A methionine, flanked in sequence by a serine and a glycine, lies at the heart of the site that an antibody Fv addresses on this carrier domain-containing protein from Rothia. Every structure and binding effect described here is a computational prediction, not a measurement.

Target: MSAFETLRPIMEKYIVEPDSLQIAFDEPTTDLFSLGMDSMGAFALLDDLAAEGAVVEFTELVENPTVEFIASRLG

Starting Fv: VH: QVQLQQSGPELVRPGASVKISCKASGYTFTLYFMNWVKQRPGQGLEWIGWIFPGSGSTKYNEKFKGKATLTVDKSSSTAFMQLSSLTSEDSAVYFCATETEEGFGYWGQGTTVTVSS VL: DIVMTQAAFSNPVTLGTSASISCRSSKSLKEYRGGSLLYWYLQRPGQSPQLLIYRTSDRFSGVPDRFSGSGSGTDFALRISRVEAEDVGVYYCGQGSGAPYTFGTGTKLELK

Computed backbone of the complex, before any changes:
């Protein structure tokens, strides 16, 4: 399963607007906070990523808030 | 030592605008979300929105869209909130607060806005 | 929006005894590292709110260990053991599970 296939069902919990979710993956360098991802809710995303074997610190996420970055950590 | 220093009290007329500043020190301004919170006398706390100074991205409570505008000046480590079309319901104390992984850990001293008819 | 519910007043307490303040959310809150995104703030008279507890039970830097938080799902509590005079003020719970971030209406702690 590709990193994008793994990540998409995870990101549905954090970017609820379907059009914004589509942009996040079609243009994977897009800033996820600009697409509606919550600043505080993003801590739960770190747990979901760790469950998939990707350890991402919050400071790394805010410096690189993109599907491209997160997918690179999934493998 | 983290500090958030807000601008002084404002007395303004209905229909006017006001711009409140929040100068940050003691941490890397561009890496942490800046939040704004309203407190009317005798009432609780209402979240207005946040701005991420590194990118300028914002998120607003729907109640404050069109009322509040959040901006930053990265060179001075200062966040701003402009309130427009002021009414008596905008009379309140407004706080800035820095969001970290631990929540709203650092708060400004508050800026009192009084809208007088 | 997630509604956070608190009683307006705690039972008045005697110095050196314990107090407990309850908070209920209208929805289950998201978790991080086994704790809900639920926060406790104290606002003393004339002051800004100050963070006491984050992630349900973790004490913020400098907060005495007589403050403790507990709960899960929709039901949360702040316990203050050995209440001191400087603990007087209004306690707010807040949630970080979903924007708009929301606070309870506050619970005033009073001394007998």
């Amino acid at each position: 399963m590709s990193a994008f296939e793994t990540l998409r069902p995870i990101m549905e919990k954090y970017i609820v607007e379907p059009d914004s979710l589509q942009i996040a993956f079609d243009e994977p360098t897009t800033d996820l906070f600009s697409l509606g991802m919550d600043s505080m809710g993003a801590f739960a995303l770190l747990d979901d990523l760790a469950a998939e074997g990707a350890v991402v610190e919050f400071t790394e996420l805010v410096e690189n808030p993109t599907v491209e970055f997160i997918a690179s950590r999934l493998g | 030592q983290v500090q958030l220093q807000q601008s002084g009290p404002e007395l303004v007329r209905p229909g006017a605008s006001v711009k409140i500043s929040c100068k940050a020190s003691g941490y890397t301004f561009t890496l942490y979300f800046m939040n704004w919170v309203k407190q009317r006398p005798g009432q609780g706390l209402e979240w207005i929105g946040w701005i991420f100074p590194g990118s300028g991205s914002t998120k607003y409570n729907e109640k404050f869209k069109g009322k509040a505008t959040l901006t930053v000046d990265k060179s001075s480590s200062t966040a701003f909130m402009q309130l427009s079309s002021l009414t008596s319901e905008d009379s309140a104390v407004y706080f800035c607060a820095t969001e970290t992984e631990e929540g709203f850990g650092y708060w400004g001293q508050g800026t009192t806005v009084t809208v007088s008819s | 929006d997630i509604v956070m519910t608190q009683a307006a007043f705690s039972n008045p307490v005697t110095l050196g005894t314990s107090a407990s303040i309850s908070c209920r959310s209208s929805k289950s809150l998201k978790e991080y590292r086994g704790g809900s995104l639920l926060y406790w703030y104290l606002q003393r008279p004339g002051q800004s709110p100050q963070l006491l507890i984050y992630r349900t039970s973790d004490r913020f830097s400098g907060v005495p260990d007589r403050f403790s938080g507990s709960g899960s799902g929709t039901d949360f509590a702040l316990r203050i053991s050995r209440v001191e005079a400087e603990d007087v003020g209004v306690y707010y719970c807040g949630q970080g599970s979903g924007a708009p971030y929301t606070f309870g209406t506050g619970t005033k702690l009073e001394l007998k």

Binder residues carry H: or L: for the heavy or light chain and are numbered sequentially, not by an antibody scheme. Unprefixed residues belong to the target. Each trial mutates the best design so far, called the reference.

In the starting model, H:E99 and L:Y101 hydrogen-bond to S39 and the M40 backbone. H:F33 and H:W50 lie against F33 and S39, while CDR-L1 covers the helical stretch from F43 to D47.

## Trial 1: CDR-L1

Against the reference, L:Y32R with L:L37I is predicted to give a poorer binder. The tyrosine lay against F43, L46 and D47. Arginine keeps F43 and forms a salt bridge with D47, while L:I37 settles against M40. However, H:W50 and H:E99 lose hydrogen bonds to S39 and the M40 backbone, respectively, which may outweigh the new charge pair.

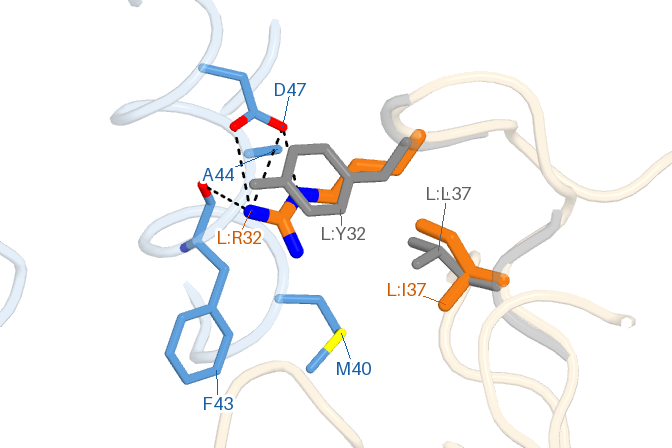
L:Y32R and L:L37I near M40, F43, A44 and D47, with the old binder overlaid on the new pose (old side chains gray, new orange, target blue). These views use one predicted model apiece and draw its polar contacts as dashes; only those that persist from model to model count as bonds in the text.

## Trial 2: CDR-H3, CDR-L1 and CDR-L3

Predicted affinity with H:E101Y, L:K30P and L:G98E is severely compromised. H:Y101 retains the contact with F43, but proline gives up the lysine's hold on A44 and the K13 backbone. L:E98 finds no lasting partner where glycine grazed D38, possibly through charge repulsion. The pose shifts.

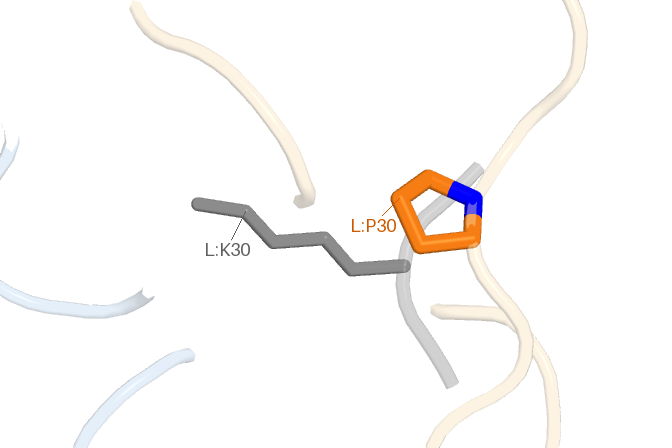
L:K30P, with the old binder overlaid on the new pose and no target residue near enough to draw.

## Trial 3: CDR-H3 and CDR-L3

With H:F104L and L:A99S, the modelled grip is about the same, and the reference stays. Leucine loses the phenylalanine's contact with M40. Serine hydrogen-bonds to D38, as the alanine backbone did, and also rests against it. In a shifted pose, H:W50 switches its hydrogen bond from S39 to D38, so gains and losses may cancel.

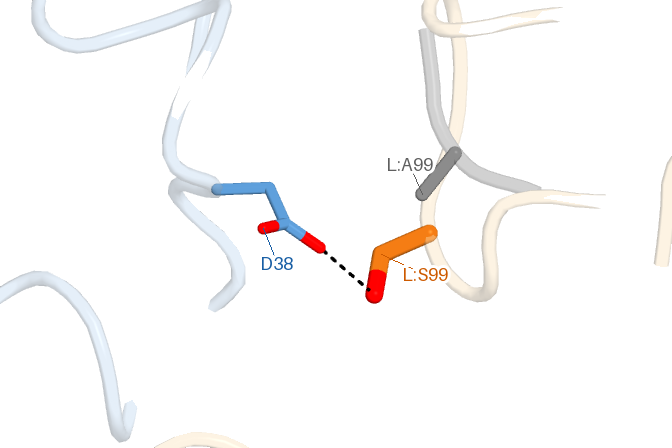
L:A99S beside D38.

## Trial 4: CDR-H2 and CDR-H3

H:S57H with H:F104I is predicted to leave a poorer binder. Serine only brushed D31 and S34, whereas histidine reaches F33 and V62 and bonds to the V62 backbone. H:I104 still meets M40. The pose moves, however, and L:Y32 loses F43 and D47, suggesting that a local gain is paid for across the interface.

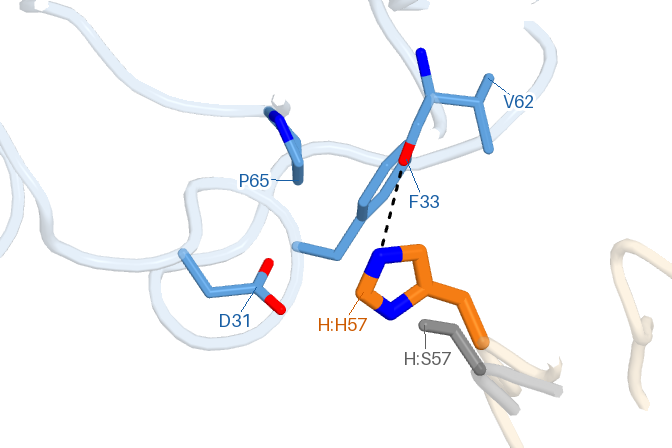
H:S57H among D31, F33, V62 and P65, with the old binder overlaid on the new pose.

## Trial 5: CDR-L1 and CDR-L3

Computed affinity with L:Y39V and L:G96W is reduced. Valine does not reach M40 as the tyrosine did. Tryptophan takes up M40, but the backbone hydrogen bond from L:G96 to G41 disappears. H:E99 also loses M40, perhaps because the indole crowds this region.

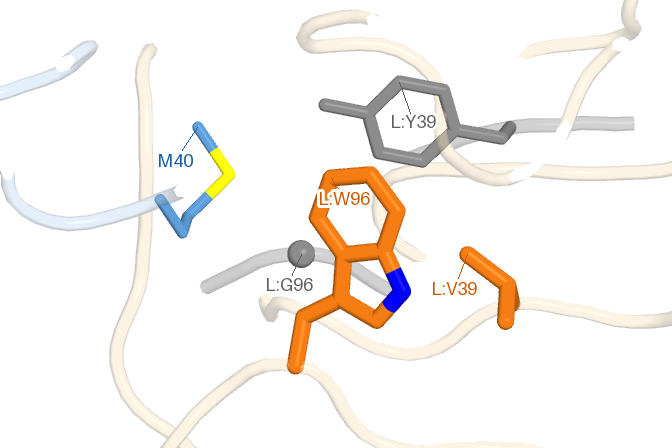
L:G96W and L:Y39V around M40.

## Trial 6: CDR-H2 and CDR-H3

With H:S55D, H:G103V and H:F104N, the expected grip is far worse. No reliable pose emerges, so explanations are tentative. Aspartate brings like charge toward D31, which serine skimmed. Near M40, valine adds bulk where glycine had none, and a polar amide replaces the contacting ring.

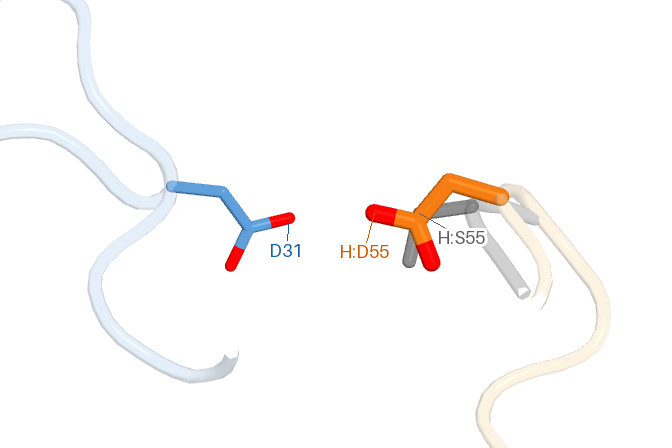
H:S55D near D31, with the variant overlaid on the reference pose.

## Trial 7: CDR-H1, CDR-H3 and CDR-L1

H:F33Y, H:E99I and L:K30R are together predicted to make a much poorer binder, with no dependable pose. Tyrosine adds a hydroxyl to the ring that met F33 and S39, isoleucine cannot reproduce the glutamate's hydrogen bonds to S39 and M40, and arginine enlarges the residue by K13. Their effects cannot be separated.

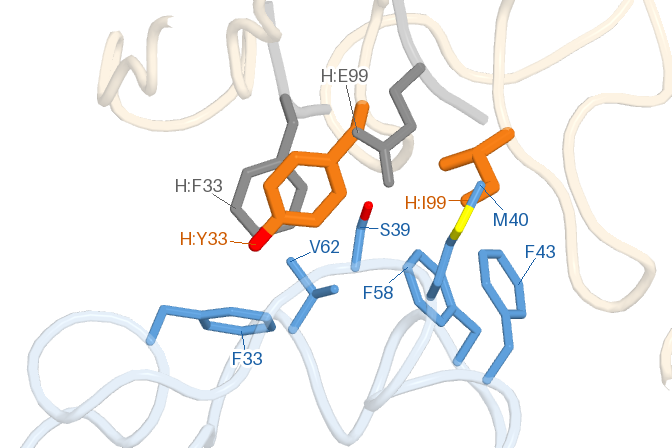
H:F33Y and H:E99I with F33, S39, M40, F43, F58 and V62.

## Trial 8: CDR-H1 and CDR-L1

Predicted affinity with H:F33W and L:K30L falls sharply. Tryptophan keeps F33 and S39 and extends to F58 and V62. Leucine touches Y14 and A44 but cannot maintain the lysine's bond to the K13 backbone, and H:W50 loses its bond to S39. These changes do not readily explain so large a drop.

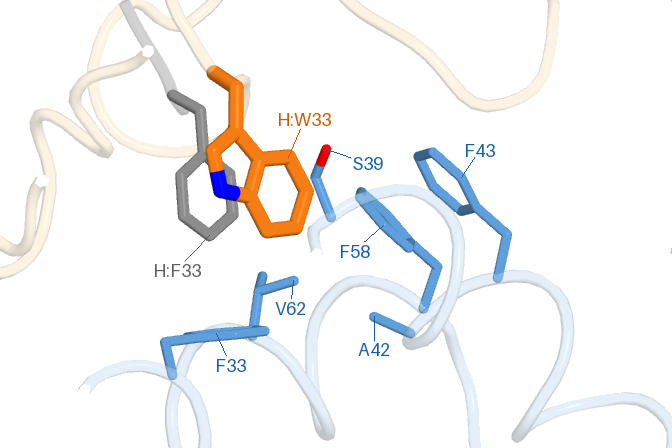
H:F33W among F33, S39, F58 and V62.

## Trial 9: CDR-L1

With L:K30L and L:Y32D, the binder is predicted to grip less well. Leucine exchanges K13 and A44 for Y14. Aspartate abandons the tyrosine's contacts with F43 and L46 and sits close to D47, where like charges probably repel. The backbone of neighbouring L:R33 also loses its bond to D47.

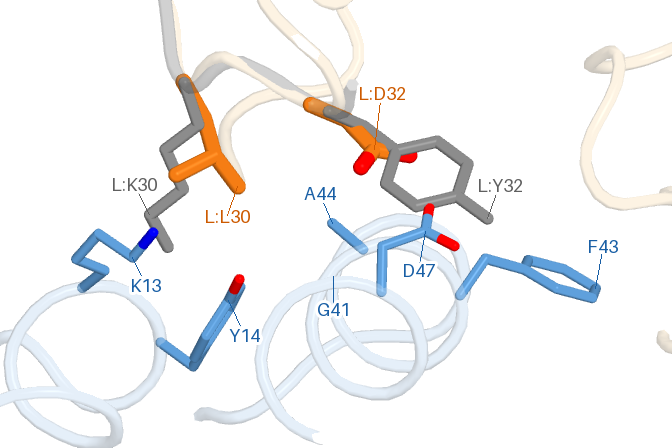
L:Y32D and L:K30L near K13, Y14, A44 and D47, with the old binder overlaid on the new pose.

## Trial 10: CDR-H1, CDR-H2 and CDR-H3

Against the reference, H:F33Q, H:W50M and H:F104Y are predicted to give a far poorer binder, and the pose is uncertain. Flexible side chains replace both rings that lay against F33 and S39, plausibly dismantling an aromatic cluster. Tyrosine meanwhile adds a hydroxyl to the ring that met M40.

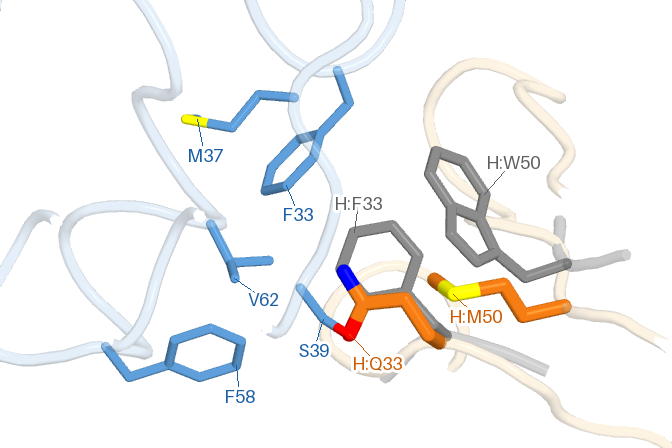
H:F33Q and H:W50M near F33, S39, F58 and V62.

## Trial 11: CDR-H1, CDR-L1 and CDR-L3

Computed affinity with H:F33W, L:Y39F and L:G96A is improved, and this design becomes the reference. Tryptophan adds D38, F58 and V62 to the old contacts with F33 and S39. L:F39 leaves M40, while L:A96 grazes M40 and lacks the glycine's bond to G41. The pose shifts, bringing H:F52 and H:S57 onto F33. Fuller coverage of this hydrophobic patch may help, but the same tryptophan appeared in trial 8, so the accompanying mutations matter.

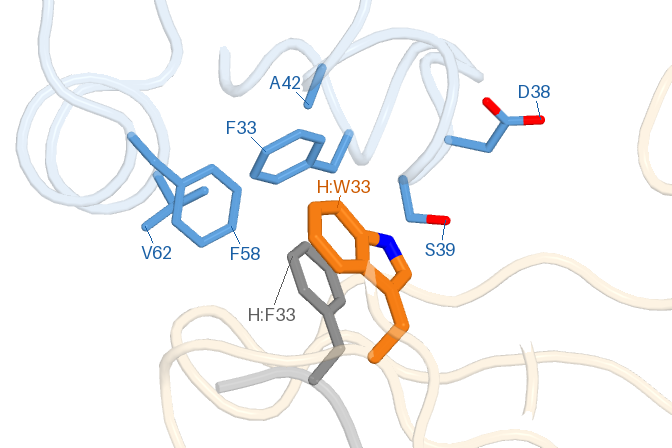
H:F33W among F33, D38, S39, A42, F58 and V62.

## Trial 12: CDR-H1 and CDR-H3

With H:Y32H, H:W33F and H:E101Y, the modelled grip is much weaker. Histidine loses the tyrosine's contact with F58. The restored phenylalanine gains F43 but gives up D38 and V62, while H:Y101 stays on F43. Thinner aromatic cover over F58 and V62 is a plausible cause.

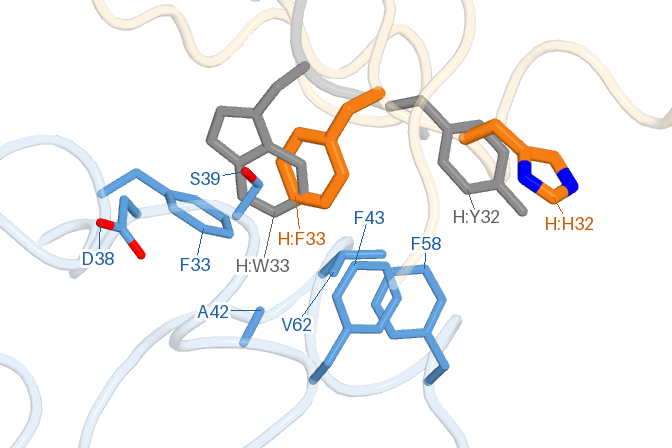
H:W33F and H:Y32H near F33, D38, F43, F58 and V62.

## Trial 13: CDR-H1 and CDR-H2

H:L31I with H:S57R is predicted to leave a much poorer binder, which cannot be placed reliably. H:L31 made only glancing contacts, around F58 and E63. H:S57, however, now bonds to D31 and nestles against F33 and S34, where arginine may be too large despite its complementary charge.

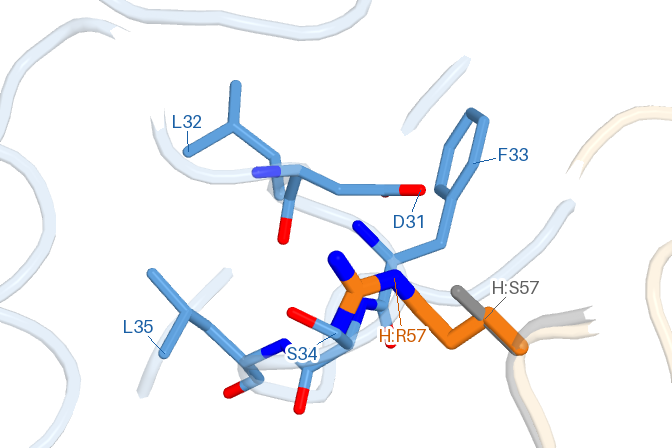
H:S57R near D31, F33 and S34, with the variant overlaid on the reference pose.

## Trial 14: CDR-H2 and CDR-H3

Predicted affinity with H:F52W and H:E99Q is badly compromised. Glutamine preserves the hydrogen bond to S39 and touches M40. Tryptophan keeps V62 but loses F33, and H:S57 releases D31, suggesting that the larger ring disturbs the fit of CDR-H2.

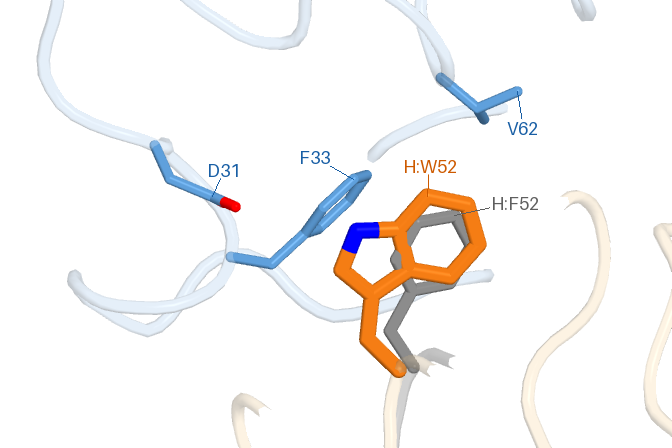
H:F52W beside D31, F33 and V62.

## Trial 15: CDR-H2 and CDR-L1

With H:S57K and L:Y32K, the expected grip is far worse, and no trustworthy pose is found. Lysines replace the compact serine at D31 and the ring against F43 and A44. Nearby acidic residues apparently do not compensate for the altered shapes.

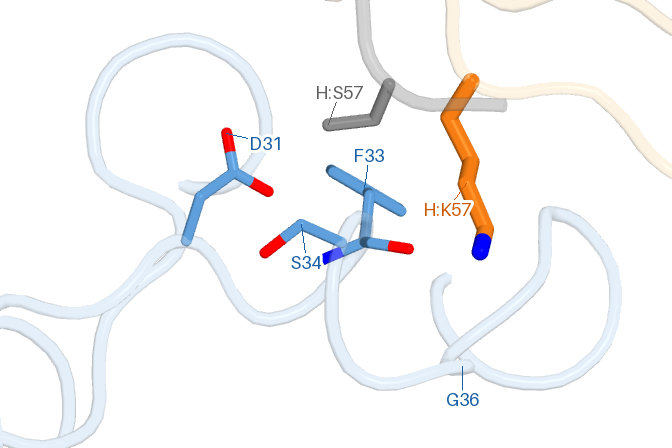
H:S57K near D31, F33, S34 and G36.

## Trial 16: CDR-H2 and CDR-L1

H:F52W, L:R33L and L:L37G are predicted to make a far poorer binder. This time tryptophan keeps F33 but loses V62, and H:S57 again releases D31. L:L33 touches D47 and bonds to it through the backbone, but the arginine's salt bridge is gone. Glycine forfeits the leucine's contact with M40. Any of these losses could contribute.

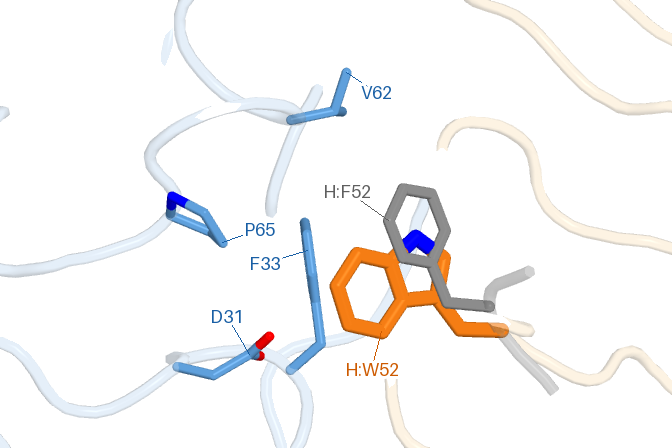
H:F52W beside D31, F33, V62 and P65.

## Trial 17: CDR-H2 and CDR-H3

Computed affinity with H:S55K and H:E99S is improved, making this design the reference. H:S55 bonded to D31, whereas lysine stretches along D31, E63 and P65 and bonds to the E63 backbone. H:S99 gives up the glutamate's bond to S39, while H:E101 and L:Y32 gain M40. Both mutations make the binder less negative, which may suit this acidic target, though neither is tested alone.

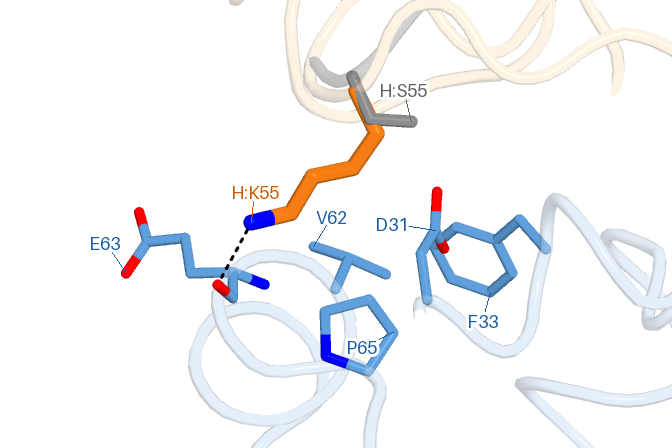
H:S55K near D31, E63 and P65.

## Trial 18: CDR-H1 and CDR-H2

With H:Y32M and H:S57N, the predicted grip is weaker. Asparagine keeps the serine's bond to D31 and contact with F33, and adds a bond to S34. Methionine, however, loses F58, and H:W50 leaves F33. The extra hydrogen bond seems not to repay the lost aromatic contacts.

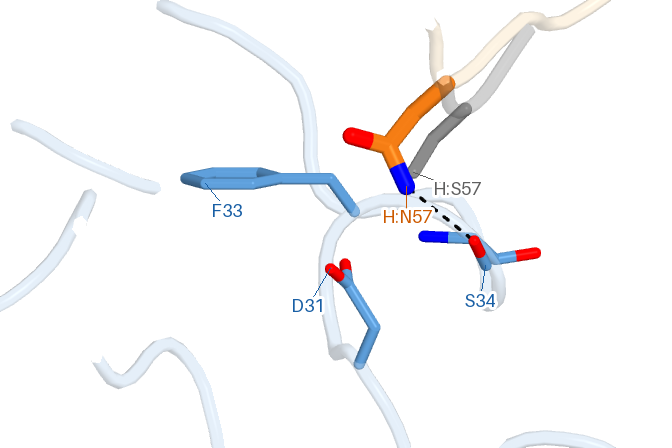
H:S57N beside D31, F33 and S34.

## Final design and target preferences

The best design comes from trial 17 and carries H:F33W, H:S55K, H:E99S, L:Y39F and L:G96A. It is predicted to bind better than the starting Fv, with a confidently modelled interface.

Final Fv: VH: QVQLQQSGPELVRPGASVKISCKASGYTFTLYWMNWVKQRPGQGLEWIGWIFPGKGSTKYNEKFKGKATLTVDKSSSTAFMQLSSLTSEDSAVYFCATSTEEGFGYWGQGTTVTVSS VL: DIVMTQAAFSNPVTLGTSASISCRSSKSLKEYRGGSLLFWYLQRPGQSPQLLIYRTSDRFSGVPDRFSGSGSGTDFALRISRVEAEDVGVYYCGQASGAPYTFGTGTKLELK

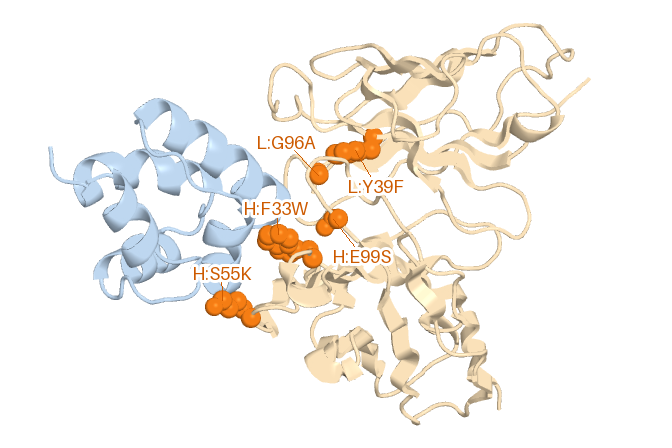
The final complex, with the target pale blue, the binder pale orange and the mutated side chains as orange spheres.

Because mutations always come in groups, preferences at single positions are inferences. The predictions favor aromatic cover over F33, F58 and V62, supplied by H:Y32, H:W33, H:W50 and H:F52, although the tryptophan at position H:33 depends on its context. Around M40 and F43, they favor the ring of L:Y32 and the aliphatic L:L37, supported by H:T100 and H:E101. The acidic residues suit well-placed donors and positive charges: H:K55 by D31 and E63, the small H:S57 at D31, L:Y101 at D38 and L:R33 at D47. The hydrogen bond from H:E99 to S39 appears dispensable.

The predictions disfavor designs that enlarge H:S57 or H:F52, remove the ring of H:Y32, put either charge in place of L:Y32, or replace L:K30 or H:E101 with the residues tried. Acidic side chains introduced near D31, D38 or D47 also appear only in poorer designs. Positive charge seems to suit this target only where it fits without displacing the aromatic contacts.